The surface this antibody Fv covers, on an ArsR family transcriptional regulator from Halococcus, spans helices rich in acidic side chains and neighbouring strands that offer a tyrosine and small nonpolar residues. Several arginines lie among the acids, so a binder has both charges to meet.

Target sequence: MHPTSDGANERAPDDGCSADGSGFADAAKAVPEPVRRLIRGTHNDRGLGLLLTIDDRGGVPVRELLRDDLCESDLHGLCGELRAAGLLEPYEVAGERGYRTTETAHEALERLHAT

Starting Fv: VH: EVQLVQSGPELKKPGASVKVSCKASGYIDTRDRINWVRQAPGQGLEWMGWIRIGSGRTTYADDFKGRFVFSLDTSVSTAYLQISSLKAEDTAVYYCERHSLSYNWGQGTLVTVSS VL: DIQVTQSPSSLSASVGDRVTITCITSTDIGNWLNWYQQKPGKVPKLLISGASTLQPGVPSRFSGSGSGTDFTLTISSLQPEDVATYYCLQDYNFILTFGQGTKVEIK

In silico complex, binder last:
């Protein structure tokens, strides 16, 4: 096996394989981009459930998202992931700090309901 | 500030149809939904269902599946409730309610069904 | 669907009294319960969202508490303008349910 200036296989930095997986990424374009973003940004049922909860209500203050079974740091982590994916945005609700879904997230969720 | 202005009272005979309008003044977010709520004379509040502003997607309470139809005309910022085959027990005040942000209520529309 | 049992159906109290209204749901709804006030001849008004979030402009004598299946609206010192019918609304999922209402009167 010779050194990989073009490694067929994996981990060496800067070997010759395509780092972005563009052929499989192209196949994913059969799914509309808002839905792809939803899939990438919601890593588990908890993240998806949080997003659906907020979308169902148009916007929710943070205090209403705090639950006995979800500590504040977990809530911030889930919201941070959803914001980074472009699915959630800060929003003032009833005079308090809160969140609402982005239009991208809402569109994706509405497309899922239509199927 | 958003206000919901409903159409005026209606007097109808059994078997007729009625269409109640609910016009929003000011900005209505496409992620919002409009609830419809019935209150028969001397009775409590009864949730009928909702319609999403952007998508027009609807959900109806079980007792309101069939003769009750929600719709939208976004060009004039108006939601509609249509009731077909009117019965005497449909006599009630019908409210529209924006179920997010400031939770605005329309003033109510009295529909009276009488021979 | 989720059933909501509101109690009492009516009550009569003196000005200054502490008033408590309860709603019990058939299943755990987290904190997704709203409280509404309907004064005689008026449209309903949201007082409390999410079990405990007081809406802007609502007097601080109103408070909400509870989670899961048991919820309470409290008026710490009843005032004459609080004569109304009060409703809870479970808002857990796509199907919403009002309680049957509690009529509050002054003795």
């Amino acid at each position: 096996m010779h050194p990989t200036s073009d490694g067929a296989n994996e981990r060496a930095p800067d070997d010759g394989c395509s780092a972005d997986g563009s052929g499989f990424a192209d196949a994913a374009k059969a799914v509309p981009e808002p839905v792809r973003r939803l899939i990438r940004g919601t890593h588990n049922d908890r993240g998806l459930g949080l997003l659906l909860t907020i979308d169902d209500r148009g916007g929710v203050p943070v205090r209403e998202l705090l639950r006995d079974d979800l500590c504040e740091s977990d809530l911030h982590g889930l919201c941070g992931e959803l914001r980074a994916a472009g699915l959630l945005e800060p929003y003032e609700v009833a005079g308090e700090r809160g969140y609402r879904t982005t239009e991208t997230a809402h569109e994706a969720l509405e497309r899922l309901h239509a199927t | 500030e958003v206000q919901l202005v409903q159409s005026g009272p209606e007097l109808k005979k059994p078997g007729a149809s009625v269409k109640v309008s609910c016009k929003a003044s000011g900005y209505i977010d496409t992620r919002d939904r409009i609830n419809w709520v019935r209150q028969a004379p001397g009775q409590g509040l009864e949730w009928m269902g909702w319609i999403r502003i952007g998508s027009g997607r609807t959900t109806y309470a079980d007792d309101f599946k069939g003769r009750f139809v929600f719709s939208l005309d976004t060009s004039v910022s108006t939601a509609y409730l249509q009731i077909s085959s009117l019965k005497a027990e449909d006599t009630a005040v019908y409210y529209c309610e924006r179920h997010s942000l400031s939770y605005n209520w329309g003033q109510g529309t009295l529909v009276t069904v009488s021979s | 669907d989720i059933q909501v049992t509101q109690s009492p159906s009516s009550l009569s109290a003196s000005v200054g009294d502490r008033v408590t209204i309860t709603c019990i749901t058939s299943t755990d709804i987290g904190n997704w319960l709203n409280w509404y006030q309907q004064k005689p001849g008026k449209v309903p008004k949201l007082l409390i969202s999410g079990a405990s979030t007081l809406q802007p402009g609502v007097p601080s004598r109103f408070s909400g508490s509870g989670s899961g299946t048991d919820f309470t609206l409290t008026i710490s010192s009843l005032q004459p303008e609080d004569v109304a019918t009060y409703y809870c609304l479970q808002d857990y999922n796509f199907i919403l349910t009002f309680g049957q209402g509690t009529k509050v009167e002054i003795k």

All structures and outcomes here are computer predictions of binding, not measurements. Binder residues carry H: or L: for the heavy or light chain, target residues have no prefix, and numbering runs sequentially along each chain. Each step modifies the running best, initially the starting Fv.

The first step combines H:R33I, H:R52K and L:T53S, and ranks far worse. In the starting design, H:Arg33 forms a salt bridge with Asp56, H:Arg52 with Asp55 and Glu110, and L:Thr53 hydrogen-bonds to Arg63 and Glu64. The variant cannot be placed reliably on the target. Losing two arginines that face acids is a plausible cause, though the substitutions cannot be judged separately.

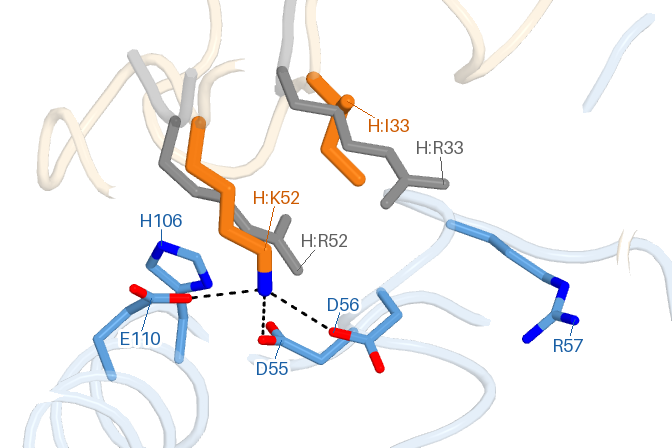
H:R52K and H:R33I beside Asp55, Asp56 and Glu110, with old side chains gray, new ones orange and target residues blue. Only one of the repeated predictions is pictured each time, with dashes for its possible hydrogen bonds; the text follows the consensus of the predictions, so the two can differ.

With H:S100R, H:L101R and L:Q55T, the design ranks far worse. In CDR-H3, H:Ser100 originally grazes Arg57 and Gly58 while H:Leu101 rests against Tyr91; L:Gln55 just reaches Ala94. No dependable pose emerges, but two long, positive side chains may fit poorly so near Arg57 and the strand surface.

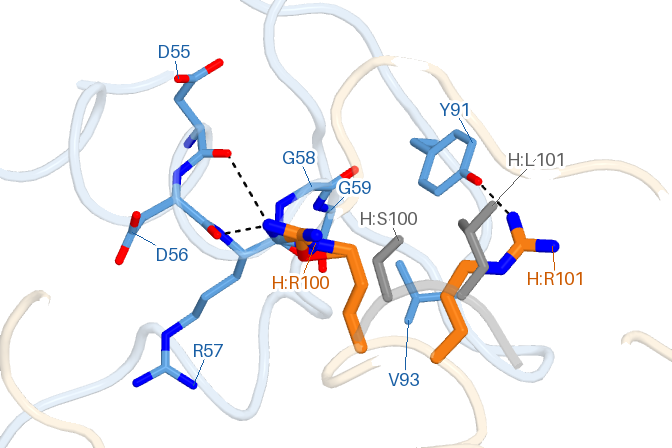
H:S100R and H:L101R near Arg57, Gly58 and Tyr91.

Next come H:I53L, H:R57K and L:I29T, which rank far worse. Neither isoleucine has a lasting target contact, whereas H:Arg57 in CDR-H2 pairs with Glu110 and lies against His113. The new contacts are uncertain. Lysine keeps the charge but lacks arginine's flat, branched hydrogen-bonding tip, which this site may need.

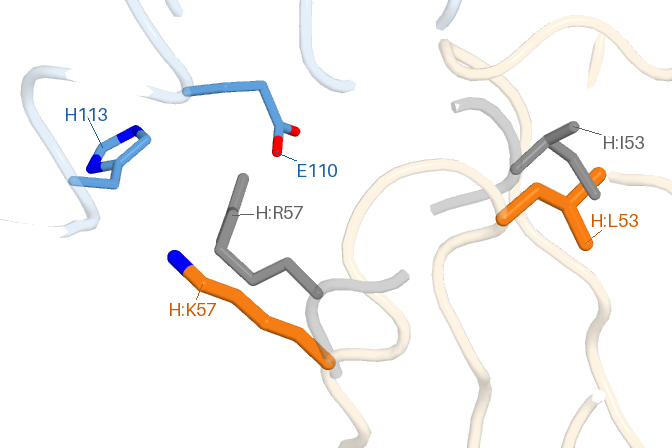
H:R57K and H:I53L, with Glu110 and His113.

The set H:D29Q, L:W32N and L:S49N ranks far worse, leaving the starting Fv as the running best. H:Asp29 originally pairs with Arg100, L:Ser49 hydrogen-bonds to Glu64, and L:Trp32 spreads across Thr53, Arg57, Val60 and Glu64. The variant's placement is unreliable, but glutamine cannot form that salt bridge, and asparagine is probably too small to replace an indole ring.

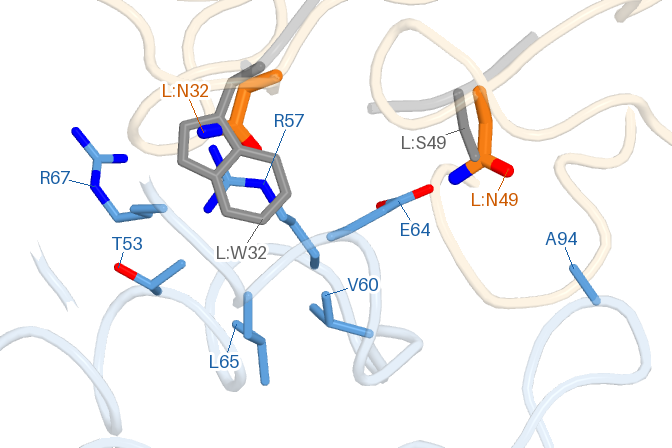
L:W32N and L:S49N near Thr53, Arg57, Val60 and Glu64, with the variant laid onto the earlier pose.

Combining H:L101G, L:S49H and L:T53S gives a design that ranks better and becomes the running best. Where leucine leaned on Tyr91, H:Gly101 uses its backbone to hydrogen-bond with Tyr91 and the backbone of Ala94. Removing the side chain may let the loop approach the strand. The framework residue L:His49 keeps the bond to Glu64 and adds packing against Pro61 and Ala94, while L:Ser53 bonds to Arg63 and Glu96 instead of Arg63 and Glu64. The trio succeeds even though the salt bridges from H:Arg33 to Asp56 and from H:Arg52 to Asp55 disappear.

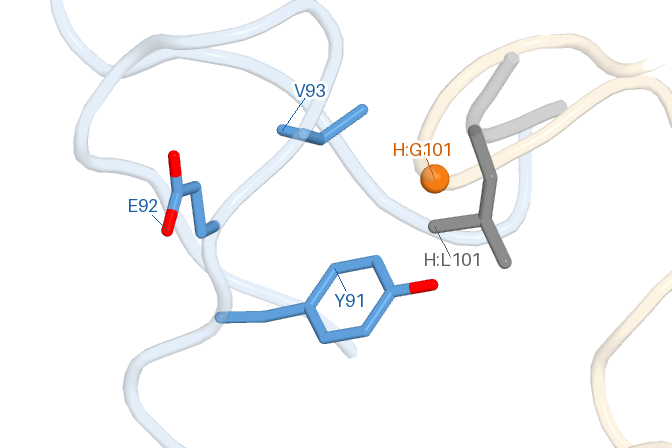
H:L101G beside Tyr91, Glu92 and Val93.

On that background, H:I53V, H:S100G and L:F94Y rank better, and all are carried forward. H:Gly100 gives up serine's packing on Gly58 and only brushes Tyr91 and Val93. H:Val53, like the isoleucine before it, makes no stable contact, and L:Tyr94 loses phenylalanine's faint touch on Asp56. The salt bridge from L:Asp91 to Arg57 also goes. These contacts do not explain the gain, although a second glycine might help CDR-H3 settle.

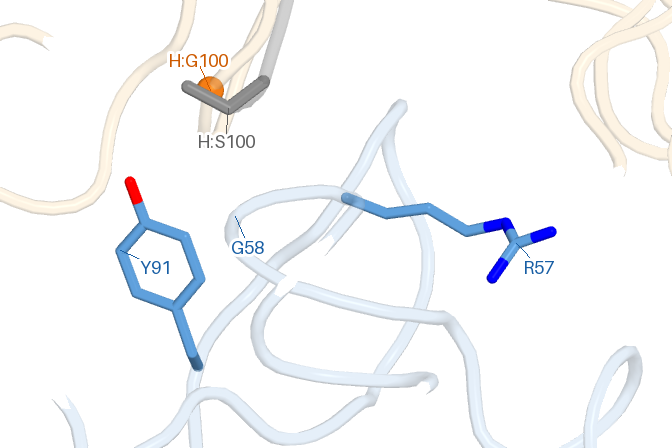
H:S100G with Arg57, Gly58 and Tyr91.

The following step, H:G101A with L:N31H and L:H49S, ranks worse and is set aside. H:Ala101 preserves glycine's backbone bonds and adds packing on Tyr91, and L:His31 trades packing on Glu64 for a bond to its backbone. L:Ser49 still bonds to Glu64 but loses histidine's contacts with Pro61, Arg63 and Ala94, and neighbouring L:Gly50 loses its backbone bonds to Arg63 and Glu64. The visible losses thus point toward the light chain, without isolating a cause.

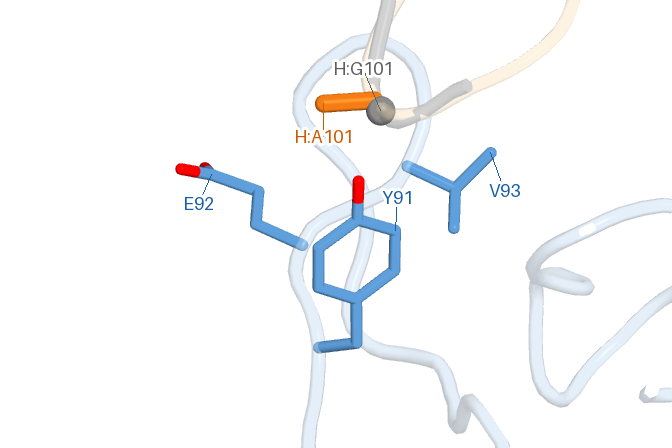
H:G101A beside Tyr91, Glu92 and Val93.

A variant carrying H:R57H, L:G50L and L:D91R ranks far worse. H:His57 no longer holds Glu110 or His113. L:Leu50 packs against Pro61, Arg63 and Glu64 in place of glycine's backbone hydrogen bonds, and L:Arg91 loses the backbone bond to Arg57. Reversing a charge near that target arginine probably adds to the cost of the missing polar contacts.

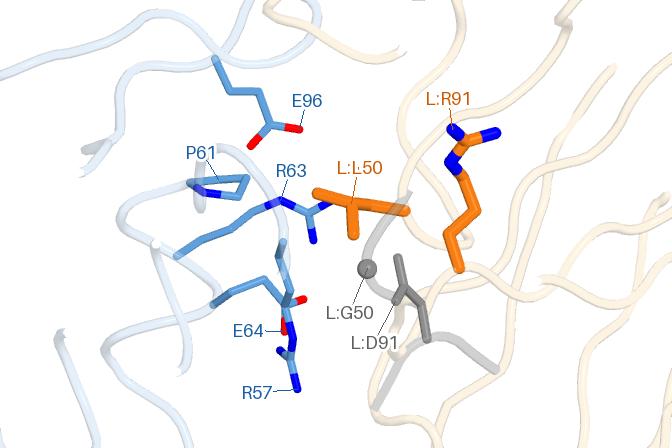
L:G50L and L:D91R with Arg57, Pro61, Arg63 and Glu64.

Together, H:D29N, H:R57K and L:Y94F rank worse. Neutral H:Asn29 gives up the salt bridge to Arg100, H:Lys57 lets go of Glu110 and His113, and H:Arg52 also loses Glu110. L:Phe94 gains packing on Asp56 and Arg57, and H:Arg33 regains its bridge to Asp56, but apparently these do not compensate.

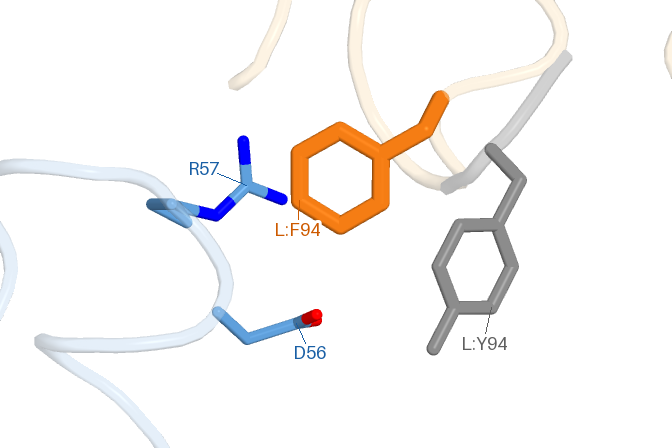
L:Y94F near Asp56 and Arg57, with the old binder laid onto the new pose.

The pair H:R57N and L:Q55M ranks far worse. Short, uncharged H:Asn57 scarcely reaches Glu110 and leaves His113 behind. L:Met55 still lies against Ala94, but cannot supply glutamine's hydrogen bond to its backbone. Both substitutions remove a polar interaction, and either may contribute.

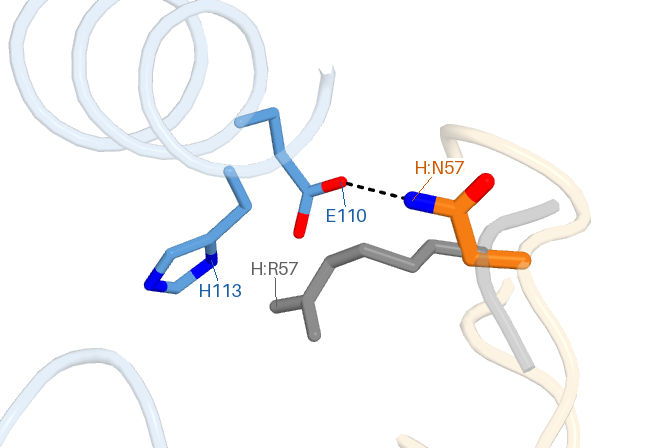
H:R57N with Glu110 and His113.

Introducing H:H99R and L:I95P yields a design that ranks better and takes over as the running best. Neither position has a steady target contact before or after. Elsewhere, H:Arg33 now packs against Arg57 and L:Asp91 recovers its salt bridge to it, while L:Gly50 loses its bond to Glu64. The benefit may be indirect, through the shapes of CDR-H3 and CDR-L3, with proline restricting the latter's backbone.

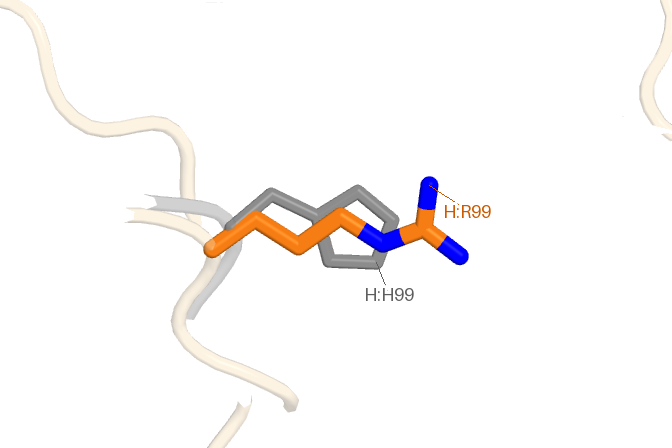
H:H99R, with no target residue close enough to be drawn.

Adding H:R98M, L:W32Y and L:Y92F makes the design rank worse. L:Tyr32 retains packing on Arg57 and Glu64 but misses Thr53, and its hydrogen bond goes to the backbone of Glu64. H:Met98 loses a marginal touch on Tyr91, L:Phe92 gains a backbone bond to Arg57, and the L:Asp91 salt bridge breaks. The smaller ring at L:32 may cover this helical patch less well.

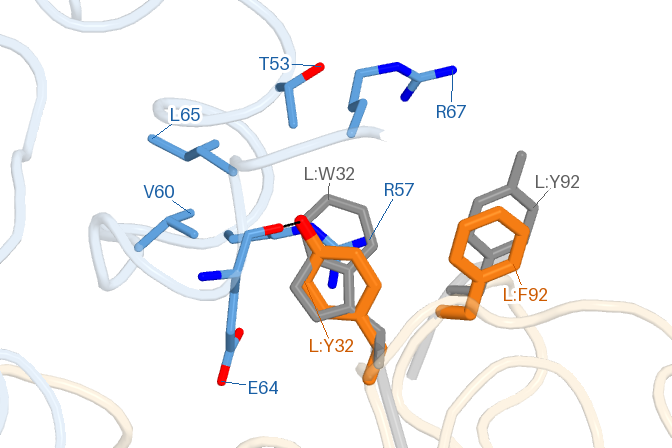
L:W32Y and L:Y92F near Thr53, Arg57, Glu64 and Arg67.

When L:W32Y is paired with L:G50E, the result ranks worse. Tyrosine again misses Thr53, this time bonding to Asp68. L:Glu50 keeps the backbone bond to Arg63 but brings a negative charge close to Glu64 and Glu96, and L:His49 loses its Pro61 packing and Glu64 bond. Charge repulsion and reduced ring coverage are both reasonable explanations.

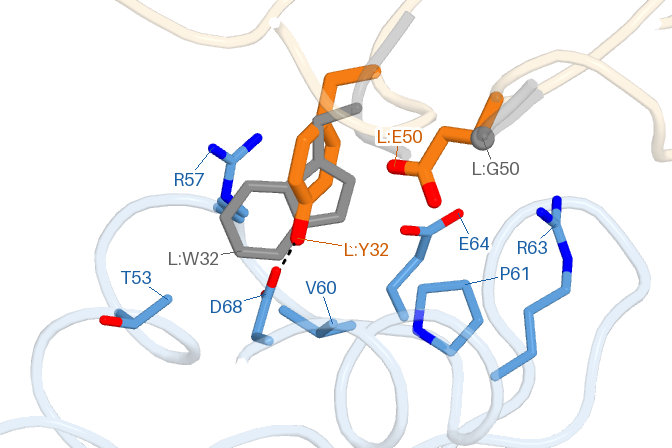
L:W32Y and L:G50E with Thr53, Arg63, Glu64 and Asp68.

The substitutions H:R31T, H:R98Y and L:D91L rank far worse. In the running best, H:Arg31 bridges Glu89 and Glu103, bonds to the backbone of Thr101, and lies along Arg100, Thr102 and His106. L:Asp91 pairs with Arg57, while H:Arg98 only skims Tyr91. There is no trustworthy pose for the variant, but threonine lacks the reach and charge to replace that network, and leucine cannot form a salt bridge.

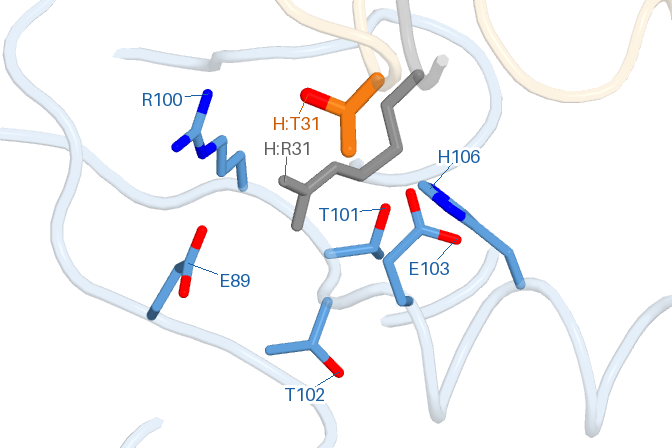
H:R31T among Glu89, Arg100, Glu103 and His106.

A step with H:R57K, L:N31S and L:Y94F ranks far worse. H:Lys57 makes only glancing contact with Glu110 and His113, and Glu110 also loses its bridge to H:Arg52 and its packing with H:Ser55. L:Ser31 hardly reaches Glu64, where asparagine packed, and L:Phe94 loses the hydrogen bond and packing that tyrosine by now makes with Asp56. As with the earlier lysine variants, a conserved charge seems insufficient at H:57.

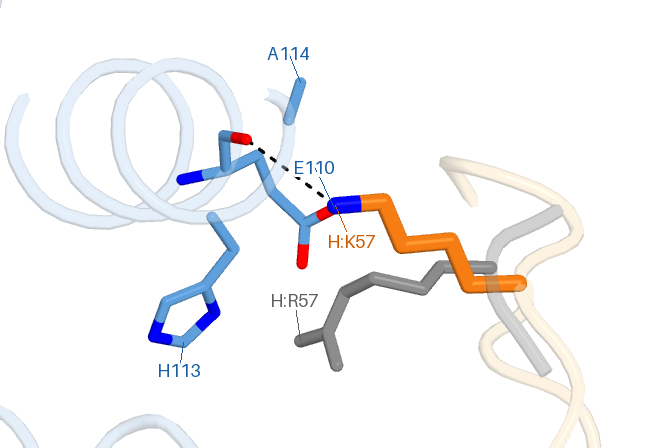
H:R57K beside Glu110, His113 and Ala114.

The overall best design carries H:I53V, H:H99R, H:S100G, H:L101G, L:S49H, L:T53S, L:F94Y and L:I95P. It ranks far better than the start, and its interface is predicted with confidence.

Final Fv: VH: EVQLVQSGPELKKPGASVKVSCKASGYIDTRDRINWVRQAPGQGLEWMGWIRVGSGRTTYADDFKGRFVFSLDTSVSTAYLQISSLKAEDTAVYYCERRGGSYNWGQGTLVTVSS VL: DIQVTQSPSSLSASVGDRVTITCITSTDIGNWLNWYQQKPGKVPKLLIHGASSLQPGVPSRFSGSGSGTDFTLTISSLQPEDVATYYCLQDYNYPLTFGQGTKVEIK

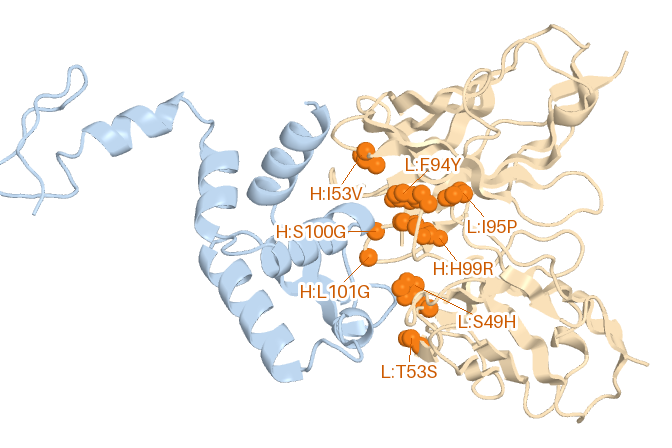
The whole final complex, with the target pale blue, the binder pale orange and side chains that differ from the start as orange spheres.

Against this target, the predictions favor heavy-chain arginines facing the acids: H:Arg31 at Glu89 and Glu103, and H:Arg52 and H:Arg57 around Glu110. Every variant replacing H:Arg57 ranks worse or far worse, though always alongside other substitutions. The target's Arg100 and Arg57 are in turn met by H:Asp29 and L:Asp91. Around Glu64, the favored arrangement is the broad ring of L:Trp32, a histidine at L:49 that both packs and hydrogen-bonds, and glycine at L:50. Near Tyr91 and Ala94, it is glycines at H:100 and H:101, with the latter's backbone supplying the hydrogen bonds.

Because the substitutions come in groups, each preference remains an inference. Taken together, the predictions favor avoiding bulky positive residues at H:100 and H:101, an added acid near Glu64 and Glu96, a smaller side chain at L:32, and shorter or neutral replacements for the charged residues that carry the interface.